Q: The target is large ribosomal subunit protein uL10 from Ignavibacteriota: MITLEKKKQIVEEIQGYLEKASAAYLIDFEFMTVAESNKFRSELRQGGFDYKVAKNTAFRRAIEGNEKFAFPETDFKGYSGMVFGYEDPVTPAKIIKKAFETKERPKLKAAIIDGKYFDSTQLKTLASLPTKEEIMAAIVGSINAPASGIHGAISAVMRDLAYVIHEGVKSKSDVA

The starting minibinder is: SLDYPVIIIAMLYNLLKEADGEERRIVKKIAEELIKHVIKMAKEENDEYALRKAKKYQKKVKNL

Computed backbone of the complex, before any changes:
Amino acid sequence: MITLEKKKQIVEEIQGYLEKASAAYLIDFEFMTVAESNKFRSELRQGGFDYKVAKNTAFRRAIEGNEKFAFPETDFKGYSGMVFGYEDPVTPAKIIKKAFETKERPKLKAAIIDGKYFDSTQLKTLASLPTKEEIMAAIVGSINAPASGIHGAISAVMRDLAYVIHEGVKSKSDVA
Amino acid sequence: SLDYPVIIIAMLYNLLKEADGEERRIVKKIAEELIKHVIKMAKEENDEYALRKAKKYQKKVKNL
């Protein structure tokens, strides 16, 4: 059991991350071994993301009154950890999905990105989005293509982004 | 859904804040085109969240 003073410190630490974050991913880390947890933390650290494990009551206290990160209380059941994303809100989804596909842990509970709630079923689509680095690489690659010109580069990148946008609706066959 | 395009708009805005030269000009044009597209779709689909966010980013991008 932690003291009330230690719980307050943990809550304040989480609140500090939330103030800076554009994305928060709430995961269930149940059954992760120490080795699996260390690898997961290492991959997140390499990407510049923060990850905190805390009691559900500490997370609920930290998000009280936060309009940006209004996770429903029902999300805070079982074993909870939170991954914080900043300028690249997509890469944490890729890391979580990779780990989940390997050993079915951790499991995404929910994410809030730019104030919008995403449930666990949306992990695959979130992980399919291009990262900030991938978008910039595509732009740079288009500029350097001899035949493209600036207008061609813009058209090519817009075409790629439009394709990714349709990932979540592929089952409807909305191609015109 | 328009939720995913809004994430991409946010990332383009973050790139624009850091970009310079030719890359900045191209990032800005891409962001403006995607924002315009999302505003149109959000109105057609009555998506208040996407419309609000796209208009917010439109103002932010315009000021850069």
């Amino acid at each position: 059991m932690i003291t009330l003073e230690k719980k307050k410190q943990i809550v304040e630490e989480i609140q500090g991350y939330l103030e800076k974050a554009s994305a928060a991913y709430l995961i269930d880390f149940e059954f992760m071994t120490v080795a699996e947890s260390n690898k997961f933390r290492s991959e997140l650290r390499q990407g510049g993301f923060d990850y905190k494990v805390a009691k559900n009551t500490a997370f609920r206290r930290a998000i009280e009154g936060n309009e940006k990160f209004a996770f429903p209380e029902t999300d805070f059941k079982g074993y909870s950890g939170m991954v914080f994303g900043y300028e690249d809100p997509v890469t944490p989804a890729k890391i979580i999905k990779k780990a989940f596909e390997t050993k079915e842990r951790p499991k995404l509970k929910a994410a809030i990105i730019d104030g919008k709630y995403f449930d666990s079923t949306q992990l695959k689509t979130l992980a399919s989005l291009p990262t900030k680095e991938e978008i910039m690489a595509a732009i740079v690659g288009s500029i350097n293509a001899p035949a493209s010109g600036i207008h061609g580069a813009i058209s090519a990148v817009m075409r790629d982004l439009a394709y990714v946008i349709h990932e979540g609706v592929k089952s409807k066959s909305d191609v015109a | 859904s328009l939720d995913y395009p809004v994430i991409i708009i946010a990332m383009l805005y973050n790139l624009l804040k850091e970009a310079d030269g030719e890359e900045r000009r191209i990032v800005k044009k891409i962001a403006e085109e995607l924002i315009k597209h999302v505003i149109k779709m959000a109105k057609e689909e009555n998506d208040e969240y996407a419309l609000r966010k796209a208009k917010k980013y439109q103002k932010k991008v315009k000021n850069l």

A: Every structure and outcome here is a computer prediction, with nothing measured in a laboratory.

Q: What does R25→A do in the binder's second helix?

A: Predicted affinity holds level. R25 rests against target I150, and alanine is too short to keep that contact, which therefore seems dispensable. The starting design remains the current lead.

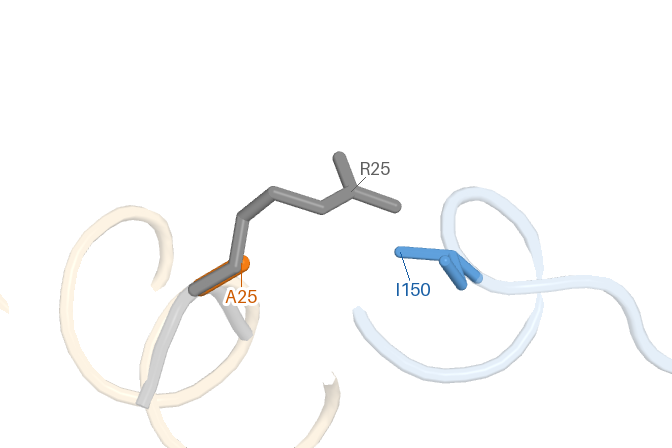
R25→A beside target I150, with the old side chain gray, the new one orange and target residues blue. Here and below, any dashes link polar atoms that lie close in one sampled model; the text follows the consensus of the predictions, so the two can differ.

Q: And A10→F, in the first helix?

A: Predicted affinity rises, making this mutant the current lead. Alanine only grazes target D114, whereas the phenylalanine ring reaches target S22, E87 and P89. It probably fills unused space, and proline offers a good surface for an aromatic ring. Elsewhere, binder I8 gains target I135, while binder E22 leaves target I150.

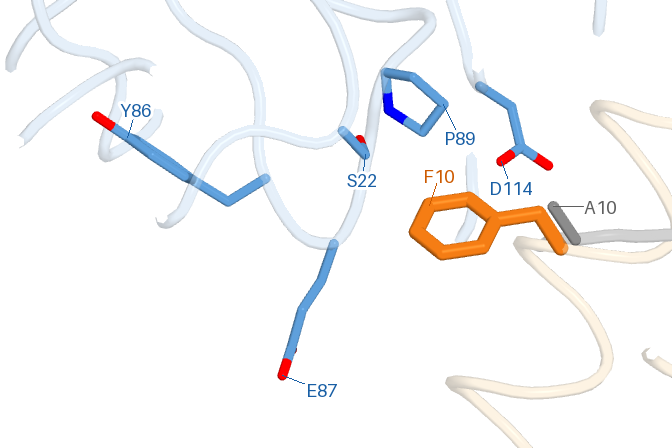
A10→F among target S22, E87, P89 and D114.

Q: What about I30→T, in the second helix?

A: There is no real change in predicted affinity, so I30 stays. Isoleucine meets target I139, I154 and V157; the smaller, more polar threonine keeps only V157. Binder V27 picks up target I139, which may compensate.

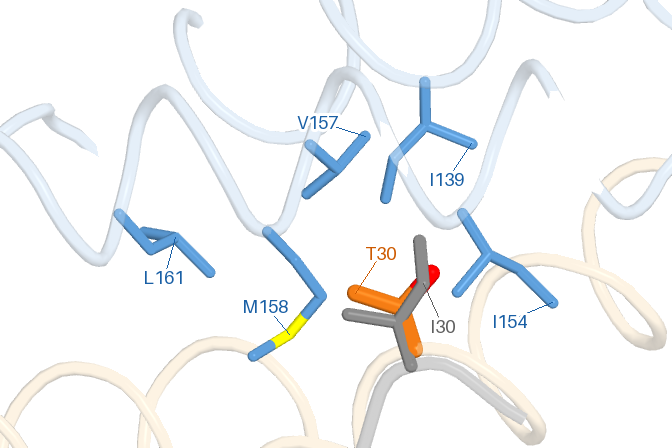
I30→T near target I139, I154 and V157.

Q: Does L15→I, in the first helix, make a difference?

A: Predicted affinity stays about the same, and the current lead stands. Both side chains lie against target K132, I135 and M136, so this hydrophobic spot seems to accept either branching pattern.

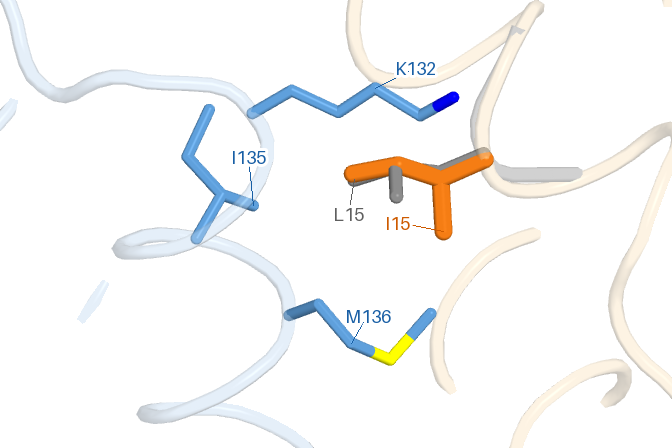
L15→I against target K132, I135 and M136.

Q: How does I30→K fare together with K53→Y, in the third helix?

A: Predicted affinity falls steeply, and neither is kept. K30 retains target I139 but loses I154 and V157, bringing a charge into a hydrophobic patch. Y53 hydrogen-bonds to target D114 but cannot form lysine's salt bridge. Either replacement could be responsible.

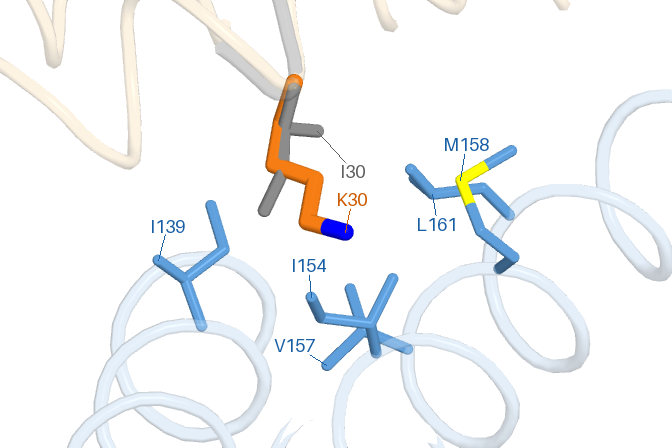
I30→K near target I139, I154 and V157.

Q: What happens with E18→D, A19→M, K29→R and Y57→F, spread along the binder?

A: This mutant is set aside after a large fall in predicted affinity. The shorter D18 loses the salt bridge to target K132 while staying near the like charge of target E87. In the third helix, F57 lacks the hydroxyl that bonded to target D114. M19, in a loop, gains target M136, and R29 shifts from target I154 to I150. The lost polar bonds are plausible causes, though neither is isolated.

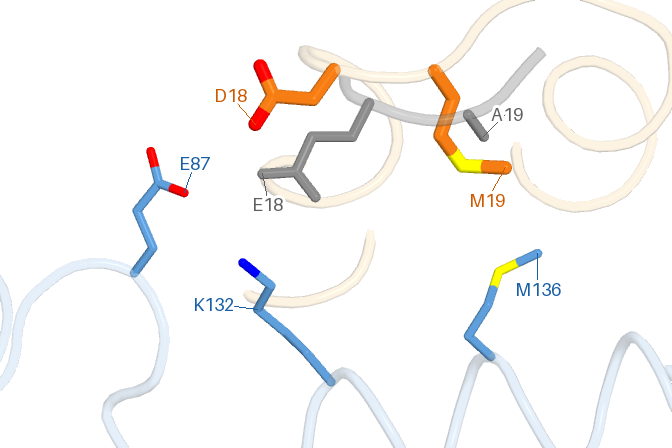
E18→D and A19→M near target E87, K132 and M136.

Q: And Y57→T on its own?

A: Predicted affinity falls sharply, so Y57 stays. Threonine has a hydroxyl too, but is too short to deliver it to target D114. Binder M11 also loses target K132, and binder I26 loses target I139. Tyrosine's long-reaching hydrogen bond may help seat the whole binder.

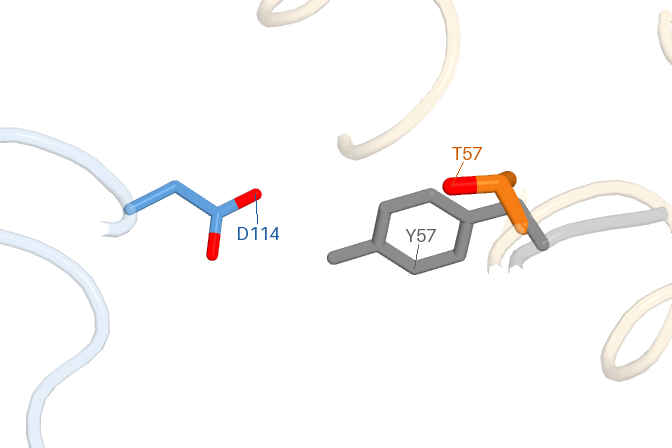
Y57→T near target D114.

Q: What comes of V27→T with K29→G, both in the second helix?

A: The pair brings a rise in predicted affinity and becomes the current lead. V27 only brushes target M136 and I139, while the similarly shaped threonine settles against I139. Glycine gives up most of lysine's contact with target I154. These contacts do not clearly explain the gain, especially as glycine usually destabilizes helices.

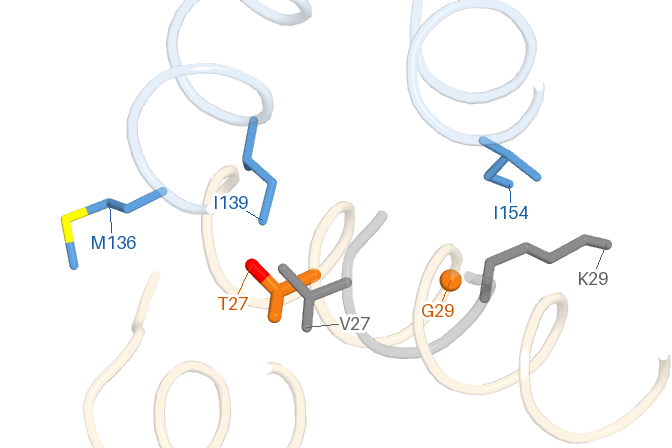
V27→T and K29→G near target M136, I139 and I154.

Q: How about S1→L at the N-terminus, with I30→W, Y49→E and K53→E?

A: Predicted affinity falls a long way, and the current lead is unchanged. L1 reaches target I165 and V169, and W30 spreads from target A138 to V157. In the third helix, E49 trades a hydrogen bond to the backbone of target D114 for a salt bridge with target K116, while E53 puts a negative charge beside D114. Repulsion there, or tryptophan's bulk, could outweigh the added contacts.

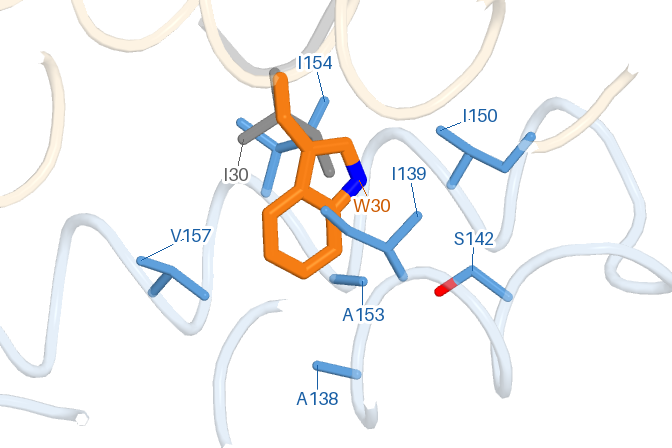
I30→W among target A138, I139, A153, I154 and V157.

Q: What do F10→P, E23→K, I26→V and K53→I do together?

A: Predicted affinity falls, so none carries forward. P10 loses the ring's contacts with target S22, E87 and P89, and proline tends to disrupt a helix. I53 cannot pair with the charge of target D114. In the second helix, K23 adds target V140 and V26 adds target A153. Position 10 is a likely cause, but the mutant does not isolate it.

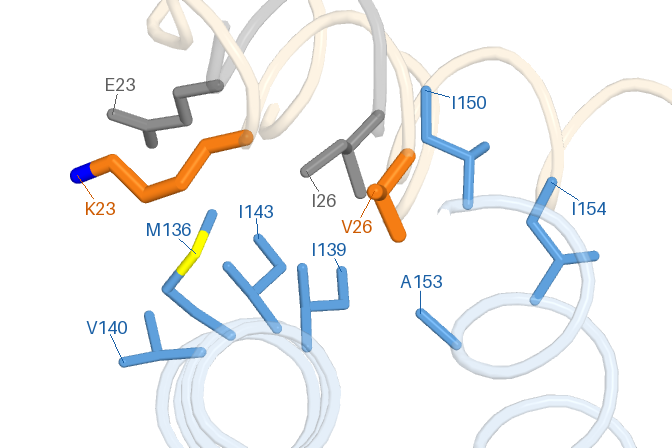
I26→V and E23→K near target I139, V140, I143 and A153.

Q: What about K53→A alone?

A: It leaves predicted affinity essentially unchanged, and K53 is retained. Alanine loses the salt bridge with target D114, but binder K56 forms one instead. K53 thus seems replaceable when a neighbor supplies the charge, which cautions against blaming the earlier falls simply on its loss.

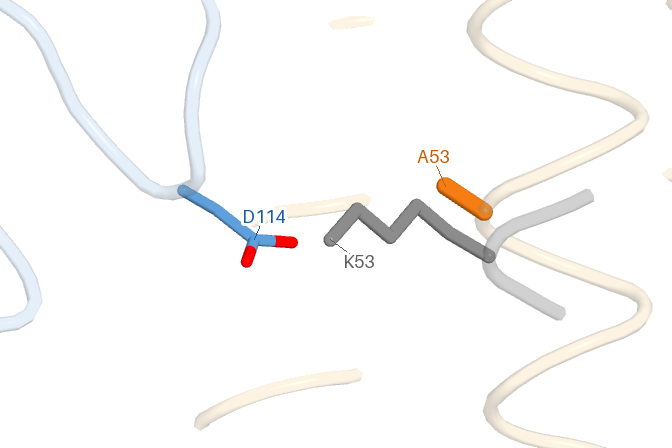
K53→A near target D114.

Q: How do F10→W, N14→H, Y49→F and K53→E turn out?

A: A steep fall in predicted affinity rules this mutant out. W10 keeps phenylalanine's partners and adds target D114. However, H14 loses the hydrogen bond to the backbone of target E87, F49 loses the one to the backbone of D114, and E53 again sets like charges together. Weakened polar pairing may be the cause, with each replacement's share unknown.

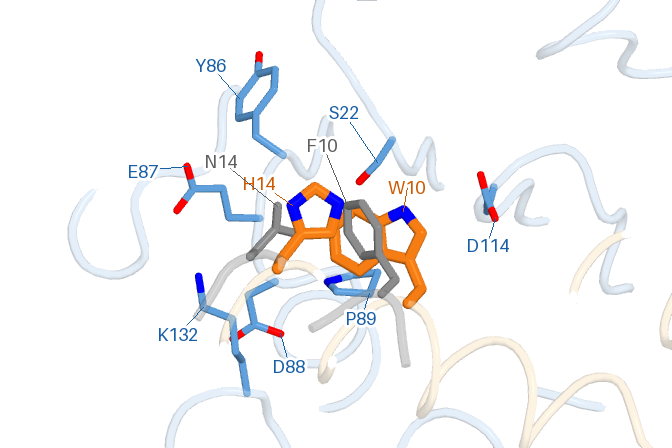
F10→W and N14→H near target S22, E87, P89 and D114.

Q: And S1→D with Y4→Q, at the start of the binder?

A: Predicted affinity falls, and both are dropped. Y4 lies against target F118, T125, L126 and L129 and hydrogen-bonds to target Q122; glutamine keeps only T125 and L129. Position 1 merely shifts from skimming target I165 to skimming K172. Losing the aromatic ring from a largely hydrophobic site seems the likelier explanation.

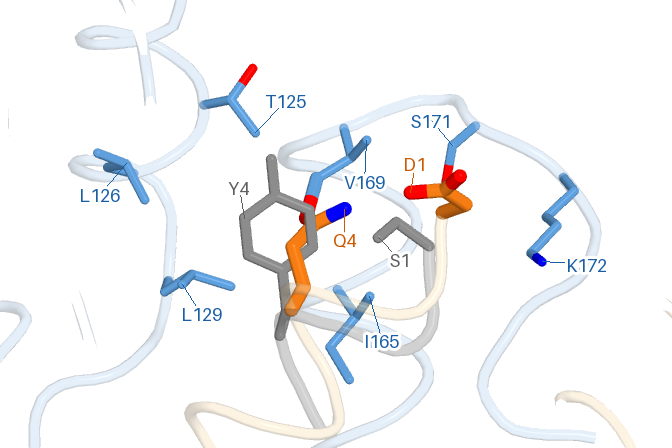
Y4→Q and S1→D near target T125, L126, L129 and K172.

Q: What follows from N14→S, I26→V, I30→V and E33→Q?

A: Predicted affinity rises, and all four enter the current lead. S14 hydrogen-bonds to target K132 instead of the E87 backbone. V26 exchanges target I150 for A153 and I154, V30 exchanges target I139 for V157, and Q33 meets target M158. Binder S1 also gains a backbone hydrogen bond with target G168, and binder H37 reaches target I165. Smaller hydrophobic side chains may let the second helix sit more snugly, though the credit belongs to the group.

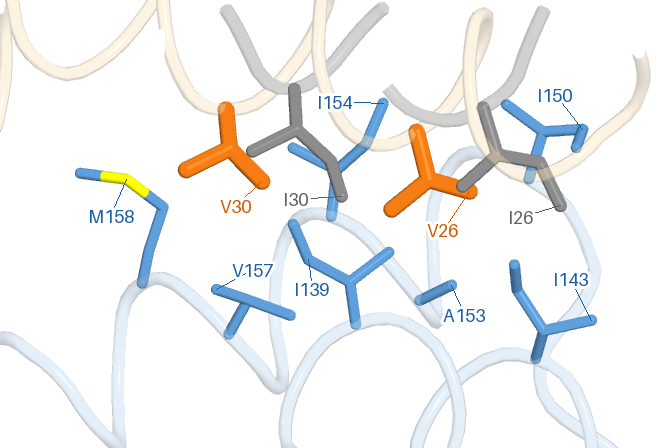
I26→V and I30→V along target I139, A153, I154 and V157.

Q: Does E45→Q, at the end of the second helix, matter?

A: Predicted affinity hardly moves, so E45 remains. Glutamate touches target K172 without a salt bridge, and glutamine lets go of it. This contact at the edge appears to contribute little.

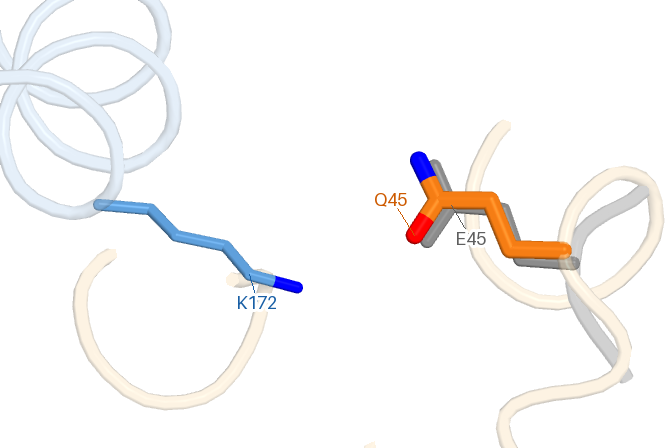
E45→Q near target K172.

Q: What does R25→M do?

A: Predicted affinity is steady, and R25 stays. Methionine leans on target I150 as arginine does, although binder S1 loses its bond to target G168. As with alanine earlier, the position seems tolerant.

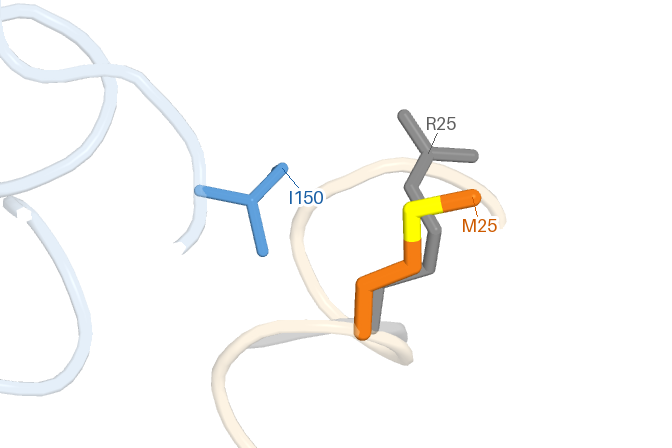
R25→M beside target I150.

Q: And E22→Q, early in the second helix?

A: Again predicted affinity is much the same, and the current lead holds. Both side chains touch target I143, suggesting that charge matters little here.

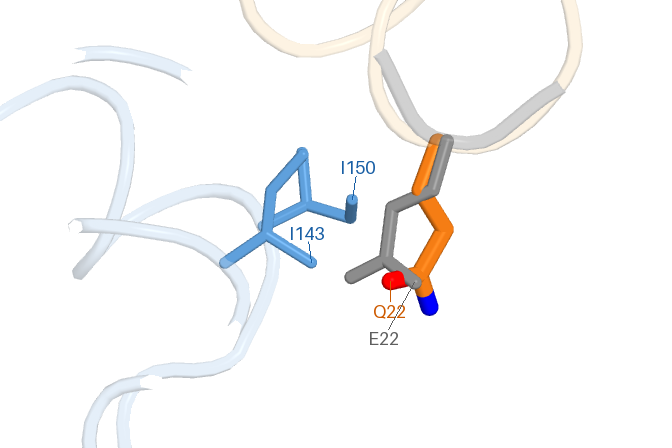
E22→Q near target I143 and I150.

Q: What about V6→S, M11→L, R25→K and L34→S, across the first two helices?

A: Predicted affinity falls heavily, and the mutant is discarded. L11 keeps target P89, K132 and I135 but loses methionine's reach to V90 and T131. The small, polar S34 gives up leucine's contact with target I165. S6 and K25 make no lasting contact, and binder Y49 loses its bond to the target D114 backbone. Poorer hydrophobic packing at 11 and 34 is a reasonable guess, but neither is tested alone.

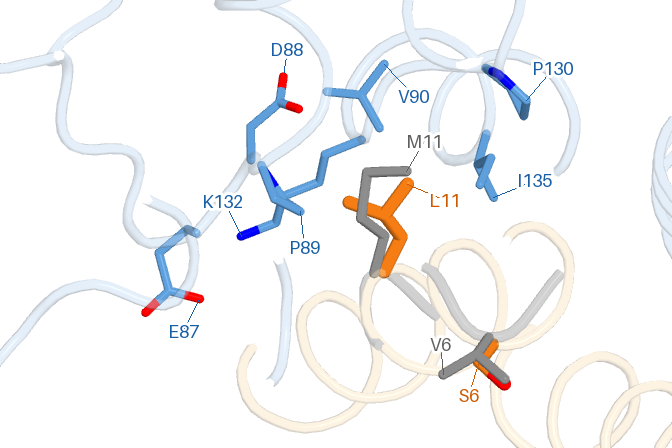
M11→L and V6→S near target P89, V90, K132 and I135.

Q: How does V26→L with Y57→F compare?

A: Predicted affinity falls, so neither is adopted. L26 swaps target I154 for I150, and F57 loses the hydrogen bond to target D114. Every mutant that replaces Y57 does worse, which points to that bond, though leucine may contribute.

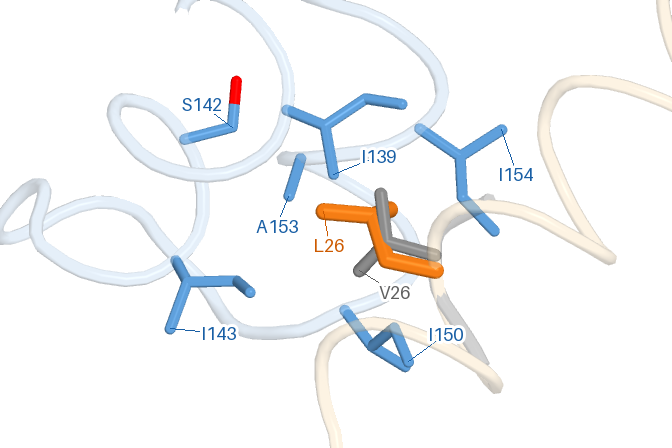
V26→L among target I139, I143, I150, A153 and I154.

Q: Which design comes out best overall?

A: The one carrying A10→F, N14→S, I26→V, V27→T, K29→G, I30→V and E33→Q. Its predicted affinity is far above the starting design's, and its modelled interface is confident.

Its sequence is: SLDYPVIIIFMLYSLLKEADGEERRVTKGVAEQLIKHVIKMAKEENDEYALRKAKKYQKKVKNL

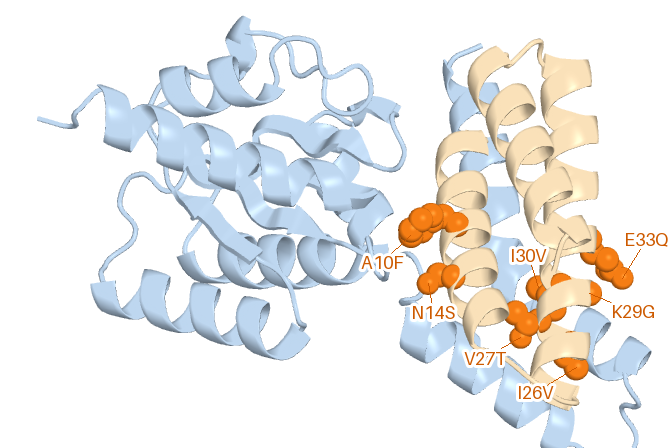
The final complex, with the target pale blue, the binder pale orange and side chains that differ from the start as orange spheres.

Q: What does this target want from a binder?

A: The predictions favor a broad hydrophobic face with well-placed polar bonds. The first helix carries aromatics: F10 against target P89, the only gain traced to a single replacement, and Y4 by target F118 and L126. Binder I7, I8, M11 and L15 extend that face over target L129 to M136, although I7 and I8 are never varied.

On the second helix, modest hydrophobic side chains are favored at 26 and 30, facing target I139, I143, I154 and V157, with leucine at 34 by target I165. Binder positions 22, 25 and 45 tolerate the replacements tried.

On the third helix, the clearest preference is Y57 hydrogen-bonding to target D114, with Y49 and a nearby lysine in support. The predictions argue against replacing Y57. Less firmly, because the evidence comes from combined replacements, they disfavor a negative charge at 53, lysine or tryptophan at 30, proline at 10, and trading Y4 or L34 for a smaller polar residue.